# Designing a minibinder against a bacterial A/B barrel protein

A glutamine near the end of a helix stood out at this site, with an amide able to form hydrogen bonds and a carbon stem that nonpolar side chains could lean on. It belonged to the target, a bacterial stress-response A/B barrel domain-containing protein.

Target sequence: MYKHIVLWKLKDEAGGMNKAELAVEVKRRLDELPAIISEVSGYEVAINIGAYGASFFDVSLIASYPDEEAFKRYCVYPEHDAVVAYIQSVTVAEEIVDYIV

Starting minibinder, 86 residues: QIDESNLSPEELERREVVEAYKAAVDAGAEAVDNLASKKGGKGAAARLRLQIRIAMIKEMIELASFLTVEDRIEMRDYLRRRLGSF

Structure prediction before any mutation:
């Protein structure tokens, strides 16, 4: 099983939305993908609630795919690319961890 | 793998599109590098890199119905390698 974990830090403001509104919009768009793309076997998008003095990211994705080939096919769906283009336009930082279990 | 001399017209056209896409990615990467080499240009280069990356992702969406999944994976890997896309 291929695991893909992404953390996004969003802009303070973009397109008439503040950071909290952007996080909701990013989650909304990401949550549409599993119904369209059958390559995904596990999928969770979450908005940060932590506030205890650490440097926090705003949105997380934890996704699972049957294998790396399934992940690569998922990545090139046009629907996935449309969401990536949006997220890239509102993100200031991104961190990724990929691994096999 | 099909020999290039025996590719159908449509297969040849797909290969030309893939190579043109890669050439556009290279031209964008060169523009970013040239801007980054200028005094005070690193911030503008970072913004340009992001703009080009987004444009190339959008171009892949436009080409998707014409290209095979394998073509699109090749192009995505090239974009990632040259401009750091995810």
């Amino acid at each position: 099983m291929y695991k893909h974990i992404v953390l996004w830090k969003l802009k303070d403001e973009a397109g008439g939305m503040n950071k909290a509104e952007l996080a909701v919009e990013v989650k909304r768009r990401l949550d549409e993908l599993p119904a369209i793309i059958s390559e995904v076997s596990g999928y969770e998008v979450a908005i940060n609630i932590g506030a205890y003095g650490a440097s926090f990211f705003d949105v997380s994705l934890i996704a699972s795919y049957p294998d790396e080939e399934a992940f690569k096919r998922y990545c090139v769906y046009p629907e996935h690319d449309a969401v990536v283009a949006y997220i890239q336009s509102v993100t200031v930082a991104e961190e990724i961890v990929d691994y096999i279990v | 793998q099909i020999d290039e001399s025996n590719l159908s017209p449509e297969e040849l056209e797909r290969r030309e599109v893939v190579e043109a896409y890669k050439a556009a990615v290279d031209a964008g990467a060169e523009a970013v590098d040239n801007l980054a080499s200028k005094k005070g240009g690193k911030g503008a280069a970072a913004r340009l890199r992001l703009q080009i990356r987004i444009a190339m992702i959008k171009e892949m969406i436009e080409l998707a119905s014409f290209l095979t999944v394998e073509d699109r994976i090749e192009m995505r890997d090239y974009l990632r390698r040259r401009l750091g896309s995810f």

That glutamine was target Q88. The binder's second helix ran along the target from P78 to S89, while its third faced the patch around target V76. Each candidate was made from the incumbent, the best design so far. All structures and binding outcomes here were computed predictions, and none came from an experiment.

Candidate 1. K22Q was predicted to leave binding about the same. Neither lysine nor glutamine at this first-helix position kept a hold on the target. Elsewhere, binder F86 picked up a contact with target H4, but the starting design remained the incumbent.

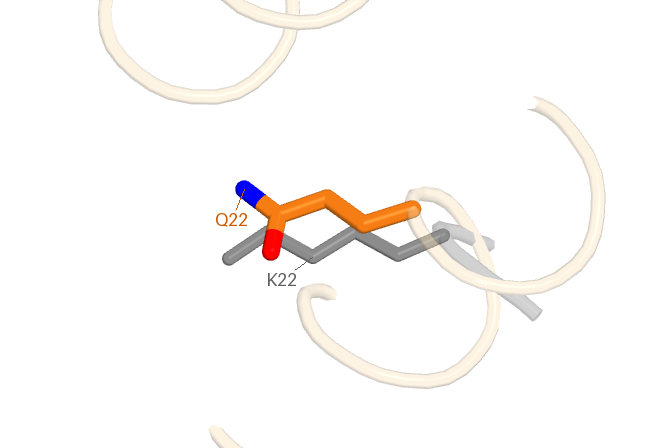
K22Q, with the old side chain in gray and the new in orange; target residues, blue in close-ups, were too distant to draw. Dashes in these pictures mark polar contacts in a single prediction; some don't hold up in repeat predictions, and the text doesn't count them.

Candidate 2. Together, R72A and I73M were predicted to impair binding severely. On the third helix, binder R72 had rested against target V76 and hydrogen-bonded to its backbone, while binder I73 lay against target K72 and V76. The variant could not be placed reliably, and neither mutation could be blamed alone.

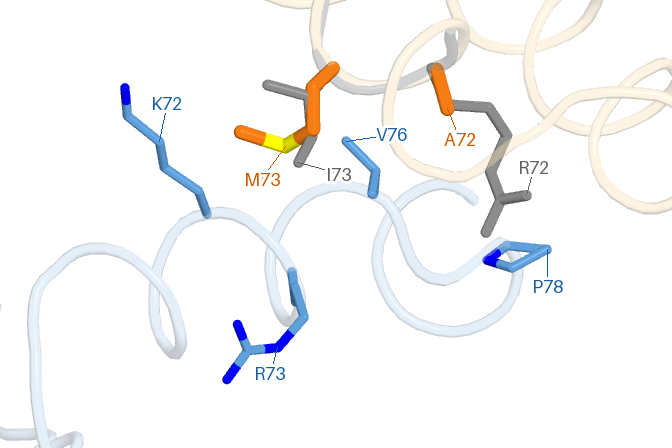
R72A and I73M laid onto the earlier pose, beside target K72, R73, V76 and P78.

Candidate 3. A46E made little difference to predicted binding and was dropped. This second-helix position had no lasting contact before or after, so the new charge apparently found no partner.

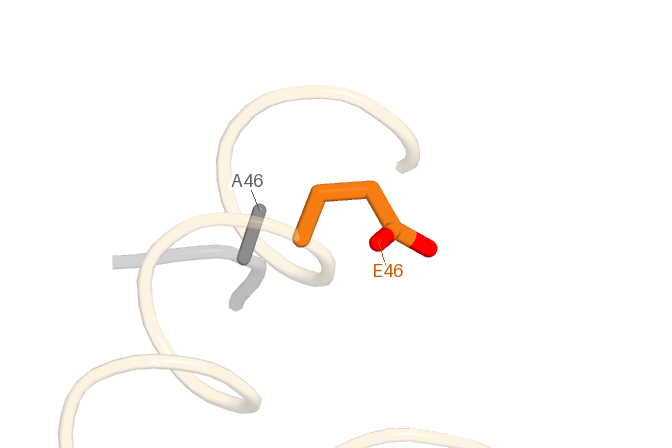
A46E, with no target residue near enough to draw.

Candidate 4. R53H was predicted to impair binding. The second-helix arginine had hydrogen-bonded to target Q88, and with histidine the binder's placement became uncertain. The shorter, stiffer side chain may have lacked the necessary reach.

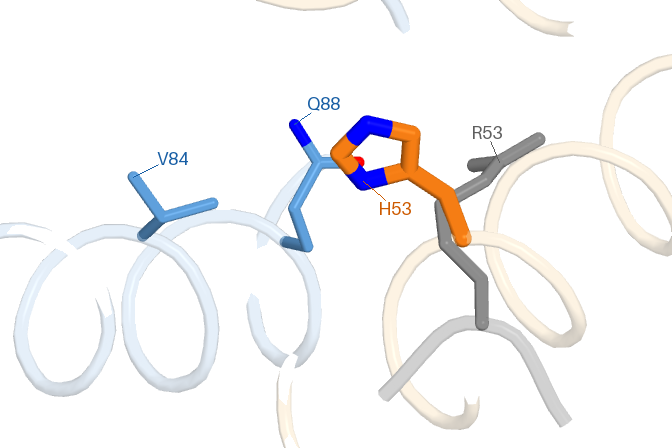
R53H beside target V84 and Q88.

Candidate 5. D77E was predicted to improve binding. The third-helix aspartate had only grazed target K72, whereas glutamate formed a salt bridge with it. An extra methylene probably brought the same negative charge within range. This candidate became the incumbent.

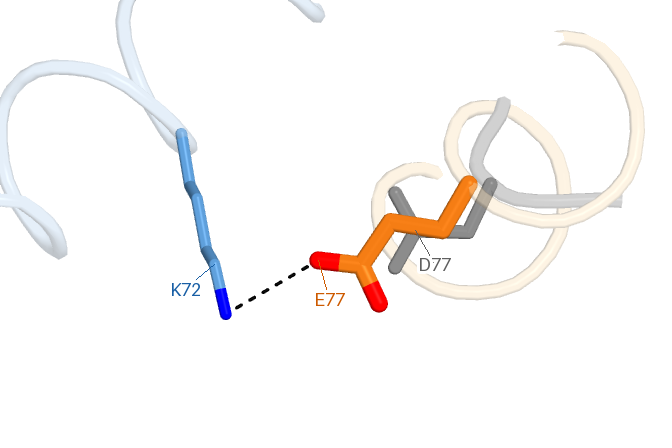
D77E beside target K72.

Candidate 6. Pairing I73E with F86A was predicted to impair binding greatly. Binder I73 had nestled against target K72 and V76, and F86, at the binder's tail, against target V84. No dependable pose remained. Charging one nonpolar contact and trimming the other could each have hurt, but their effects were not separated.

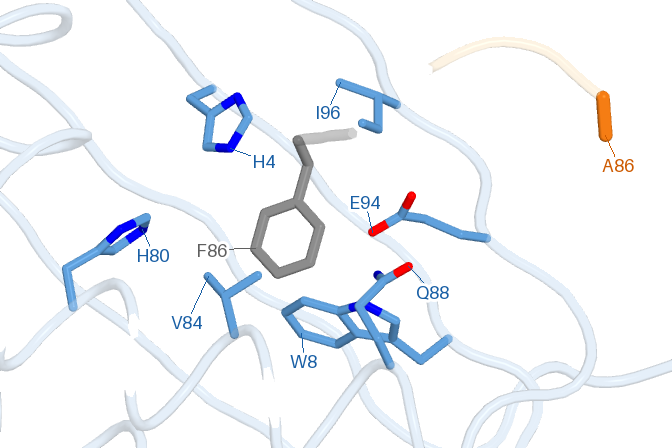
F86A laid onto the earlier pose, with target residues including V84, Q88, E94 and I96.

Candidate 7. R72I was predicted to impair binding sharply. Arginine had both touched target V76 and bonded to its backbone, and the variant had no trustworthy placement. Isoleucine could offer nonpolar surface, but evidently could not replace the long side chain and its polar tip.

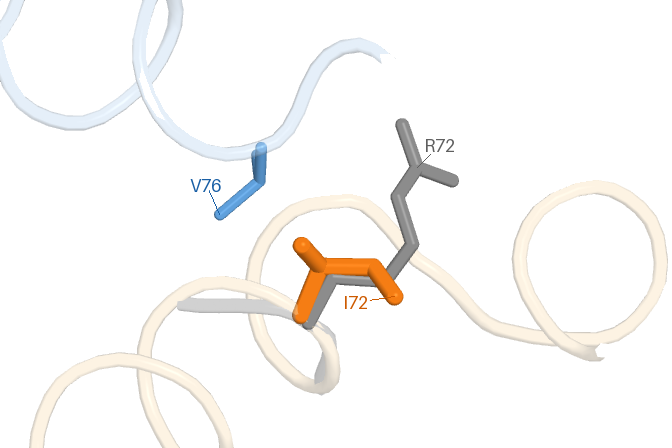
R72I laid onto the earlier pose, beside target V76.

Candidate 8. R76Q, on the third helix, was predicted to impair binding. Binder R76 had lain against target V76 and formed a salt bridge with target D81. Glutamine removed the charge, but with the new pose uncertain, the contacts could not show whether that was the cause.

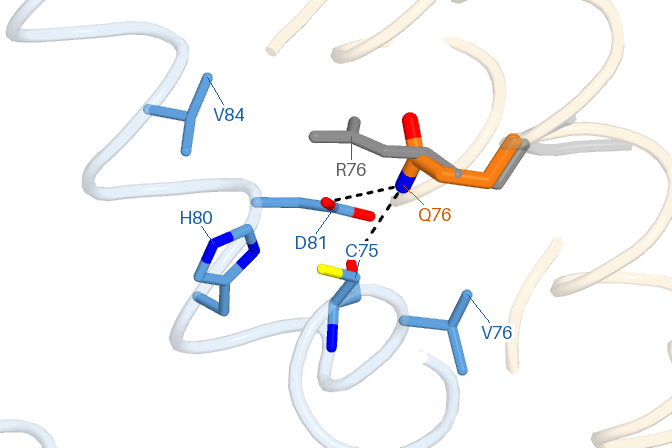
R76Q among target C75, V76, H80, D81 and V84.

Candidate 9. V69W combined with R72V was predicted to impair binding heavily. Binder V69, on the third helix, had only brushed target R73 and V76, while binder R72 bonded to the latter's backbone. No convincing pose emerged. Tryptophan might have crowded the interface, though candidate 7 suggested that losing the arginine could have sufficed.

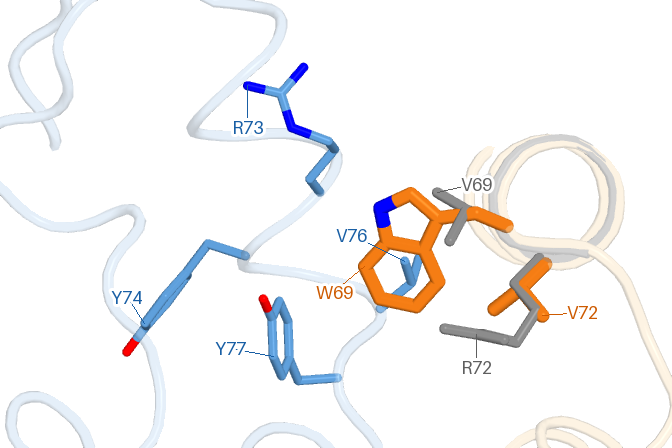
V69W and R72V laid onto the earlier pose, near target R73, Y74, V76 and Y77.

Candidate 10. L50R was predicted to improve binding greatly. Leucine on the second helix had simply leaned on target Q88. Arginine kept that contact, hydrogen-bonded to Q88 and the backbone of target T91 and V92, lay against T91, and formed a salt bridge with target E94. Binder R53 gained a bridge to E94 too. The long stem seemingly did leucine's job while the charged tip reached polar groups beyond it. The new incumbent carried L50R and D77E.

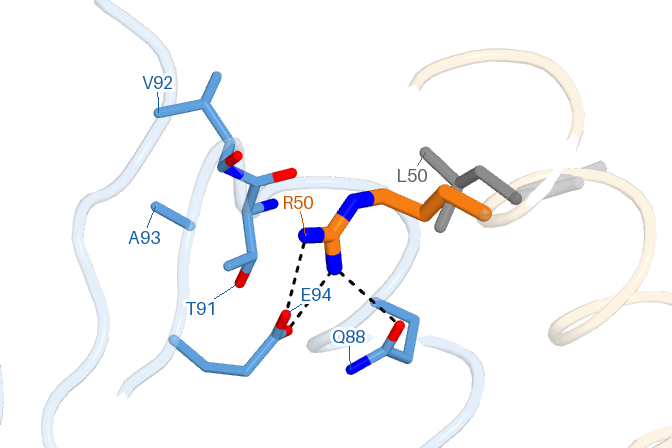
L50R with target Q88, T91, V92, A93 and E94.

Candidate 11. R76V was predicted to impair binding. Valine still touched target V76, but gave up arginine's salt bridge with target D81 and its hydrogen bond to the backbone of target C75. Binder R50 also stopped resting on target T91. The short, branched side chain perhaps offered too little in return.

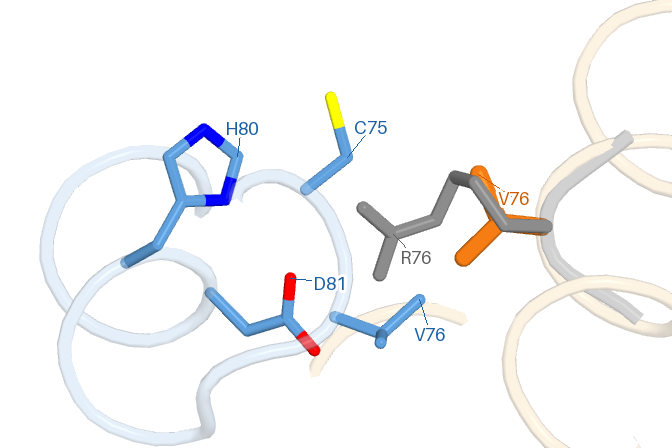
R76V near target C75, V76, H80 and D81.

Candidate 12. R53K and F86G were jointly predicted to impair binding severely. Lysine scarcely reached target Q88 and lacked arginine's bridge to target E94, while glycine gave up the contact with target V84. Binder R50 lost its own bridge to E94, so the disturbance spread, though either mutation could have started it.

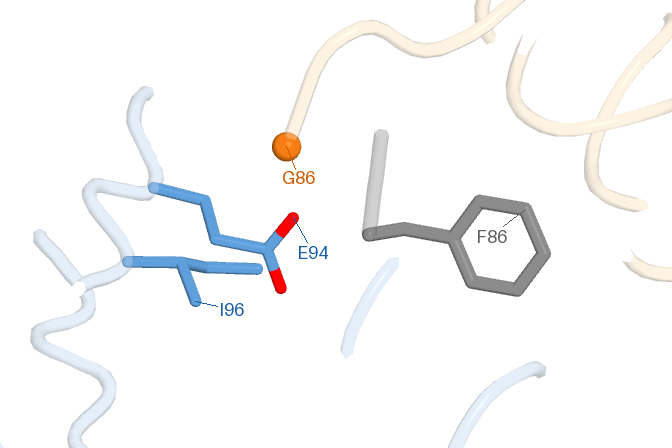
F86G, with the old binder laid onto the new pose, near target E94 and I96.

Candidate 13. With R76L, predicted binding was essentially unchanged, and the incumbent stayed. Leucine lost the same polar interactions as valine had, but settled against target C75 as well as V76. That broader nonpolar contact may have compensated, suggesting that the bridge to target D81 was replaceable.

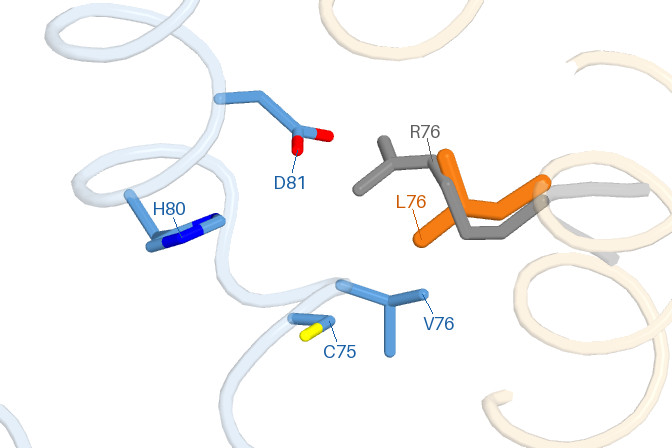
R76L beside target C75, V76, H80 and D81.

Candidate 14. F86E was predicted to impair binding by a wide margin. The tail's contact with target V84 vanished, and binder R50 and R53 lost their bridges to target E94. R50 also stopped leaning on target T91, though it gained a hydrogen bond to the backbone of target Q88. The ring had probably helped steady this end of the interface.

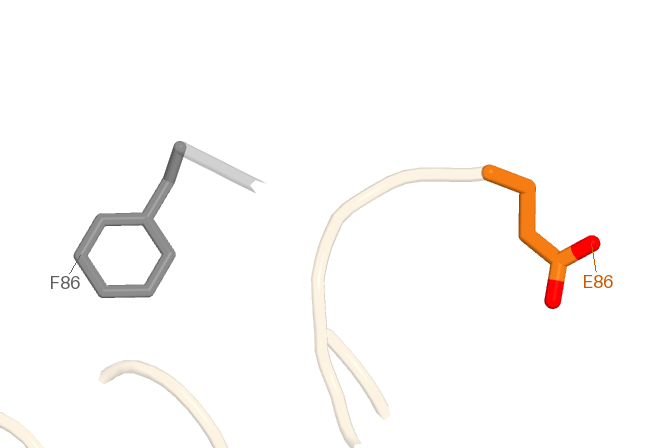
F86E, with the old binder laid onto the new pose and no target residue close enough to draw.

Candidate 15. Y21F together with R76N was predicted to improve binding, and both entered the incumbent. Position 21, on the first helix, had no persistent target contact either way. Asparagine stayed against target V76 but lost arginine's links to target C75 and D81, and binder R72 lost its hydrogen bond to the target backbone. The contacts did not explain the gain, and neither mutation was tried alone.

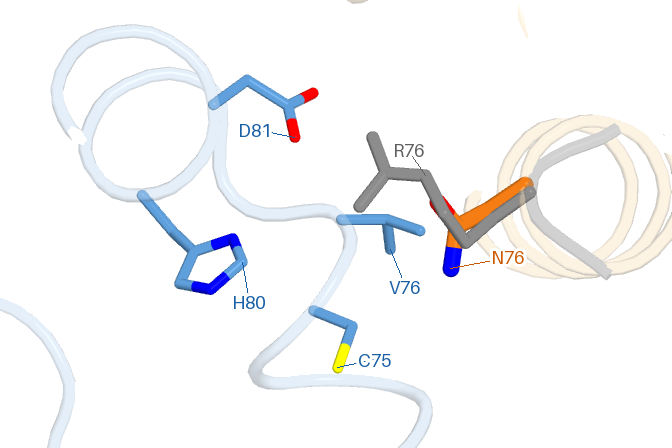
R76N with target C75, V76, H80 and D81.

Candidate 16. R53G was predicted to impair binding drastically. Removing the side chain erased its hydrogen bond to target Q88 and its bridge to target E94. Binder R50 also lost its E94 bridge, and binder F86 slipped off target V84, suggesting that these contacts supported one another. Glycine may also have loosened the helix.

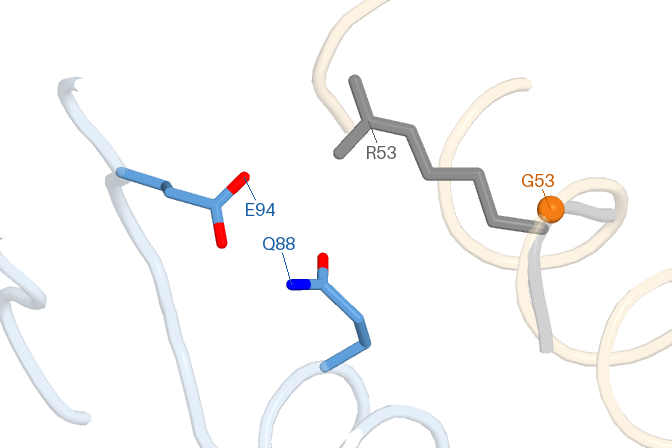
R53G beside target Q88 and E94.

Candidate 17. The pair I54R and I61Y was predicted to impair binding strongly. On the second helix, I54 had fitted against target Q88 and S89, and I61 against target D81 and A82. The variant found no reliable pose. Larger, more polar side chains may not have fitted between the helices, but neither mutation was isolated.

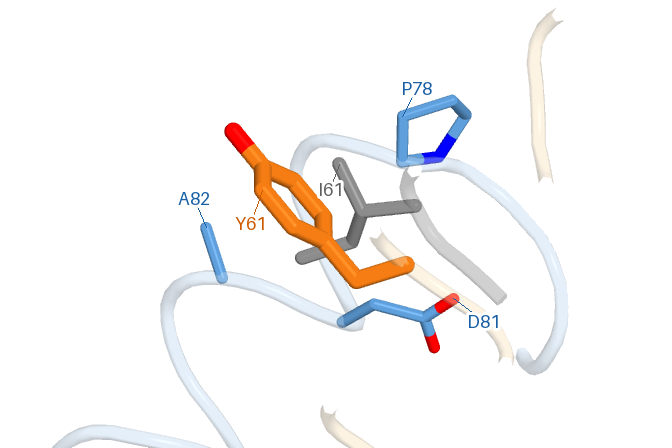
I61Y near target P78, D81 and A82.

The best design overall was candidate 15, carrying Y21F, L50R, R76N and D77E. Its interface was modelled with confidence, and it was predicted to bind far better than the start.

Final sequence: QIDESNLSPEELERREVVEAFKAAVDAGAEAVDNLASKKGGKGAAARLRRQIRIAMIKEMIELASFLTVEDRIEMNEYLRRRLGSF

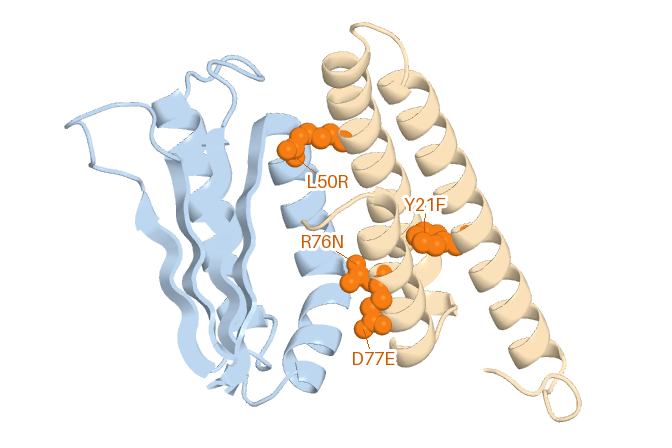
The final complex, with the target in pale blue, the binder in pale orange and side chains that differ from the start as orange spheres.

For this target, the predictions favored arginines at binder positions 50 and 53, long enough to engage target Q88 and E94, with phenylalanine at binder position 86 against target V84 and Q88. On the third helix, they favored arginine at 72 against target V76, and glutamate at 77 to reach target K72. Binder isoleucines 54, 57, 61 and 73 supplied nonpolar contact, although none was mutated alone. Binder position 76 needed no charge but was selective: leucine was tolerated and asparagine was favored alongside Y21F, while glutamine and valine fared worse. The predictions argued against shortening the arginines at binder positions 53 and 72, and against trading the tail's aromatic ring for an acidic side chain.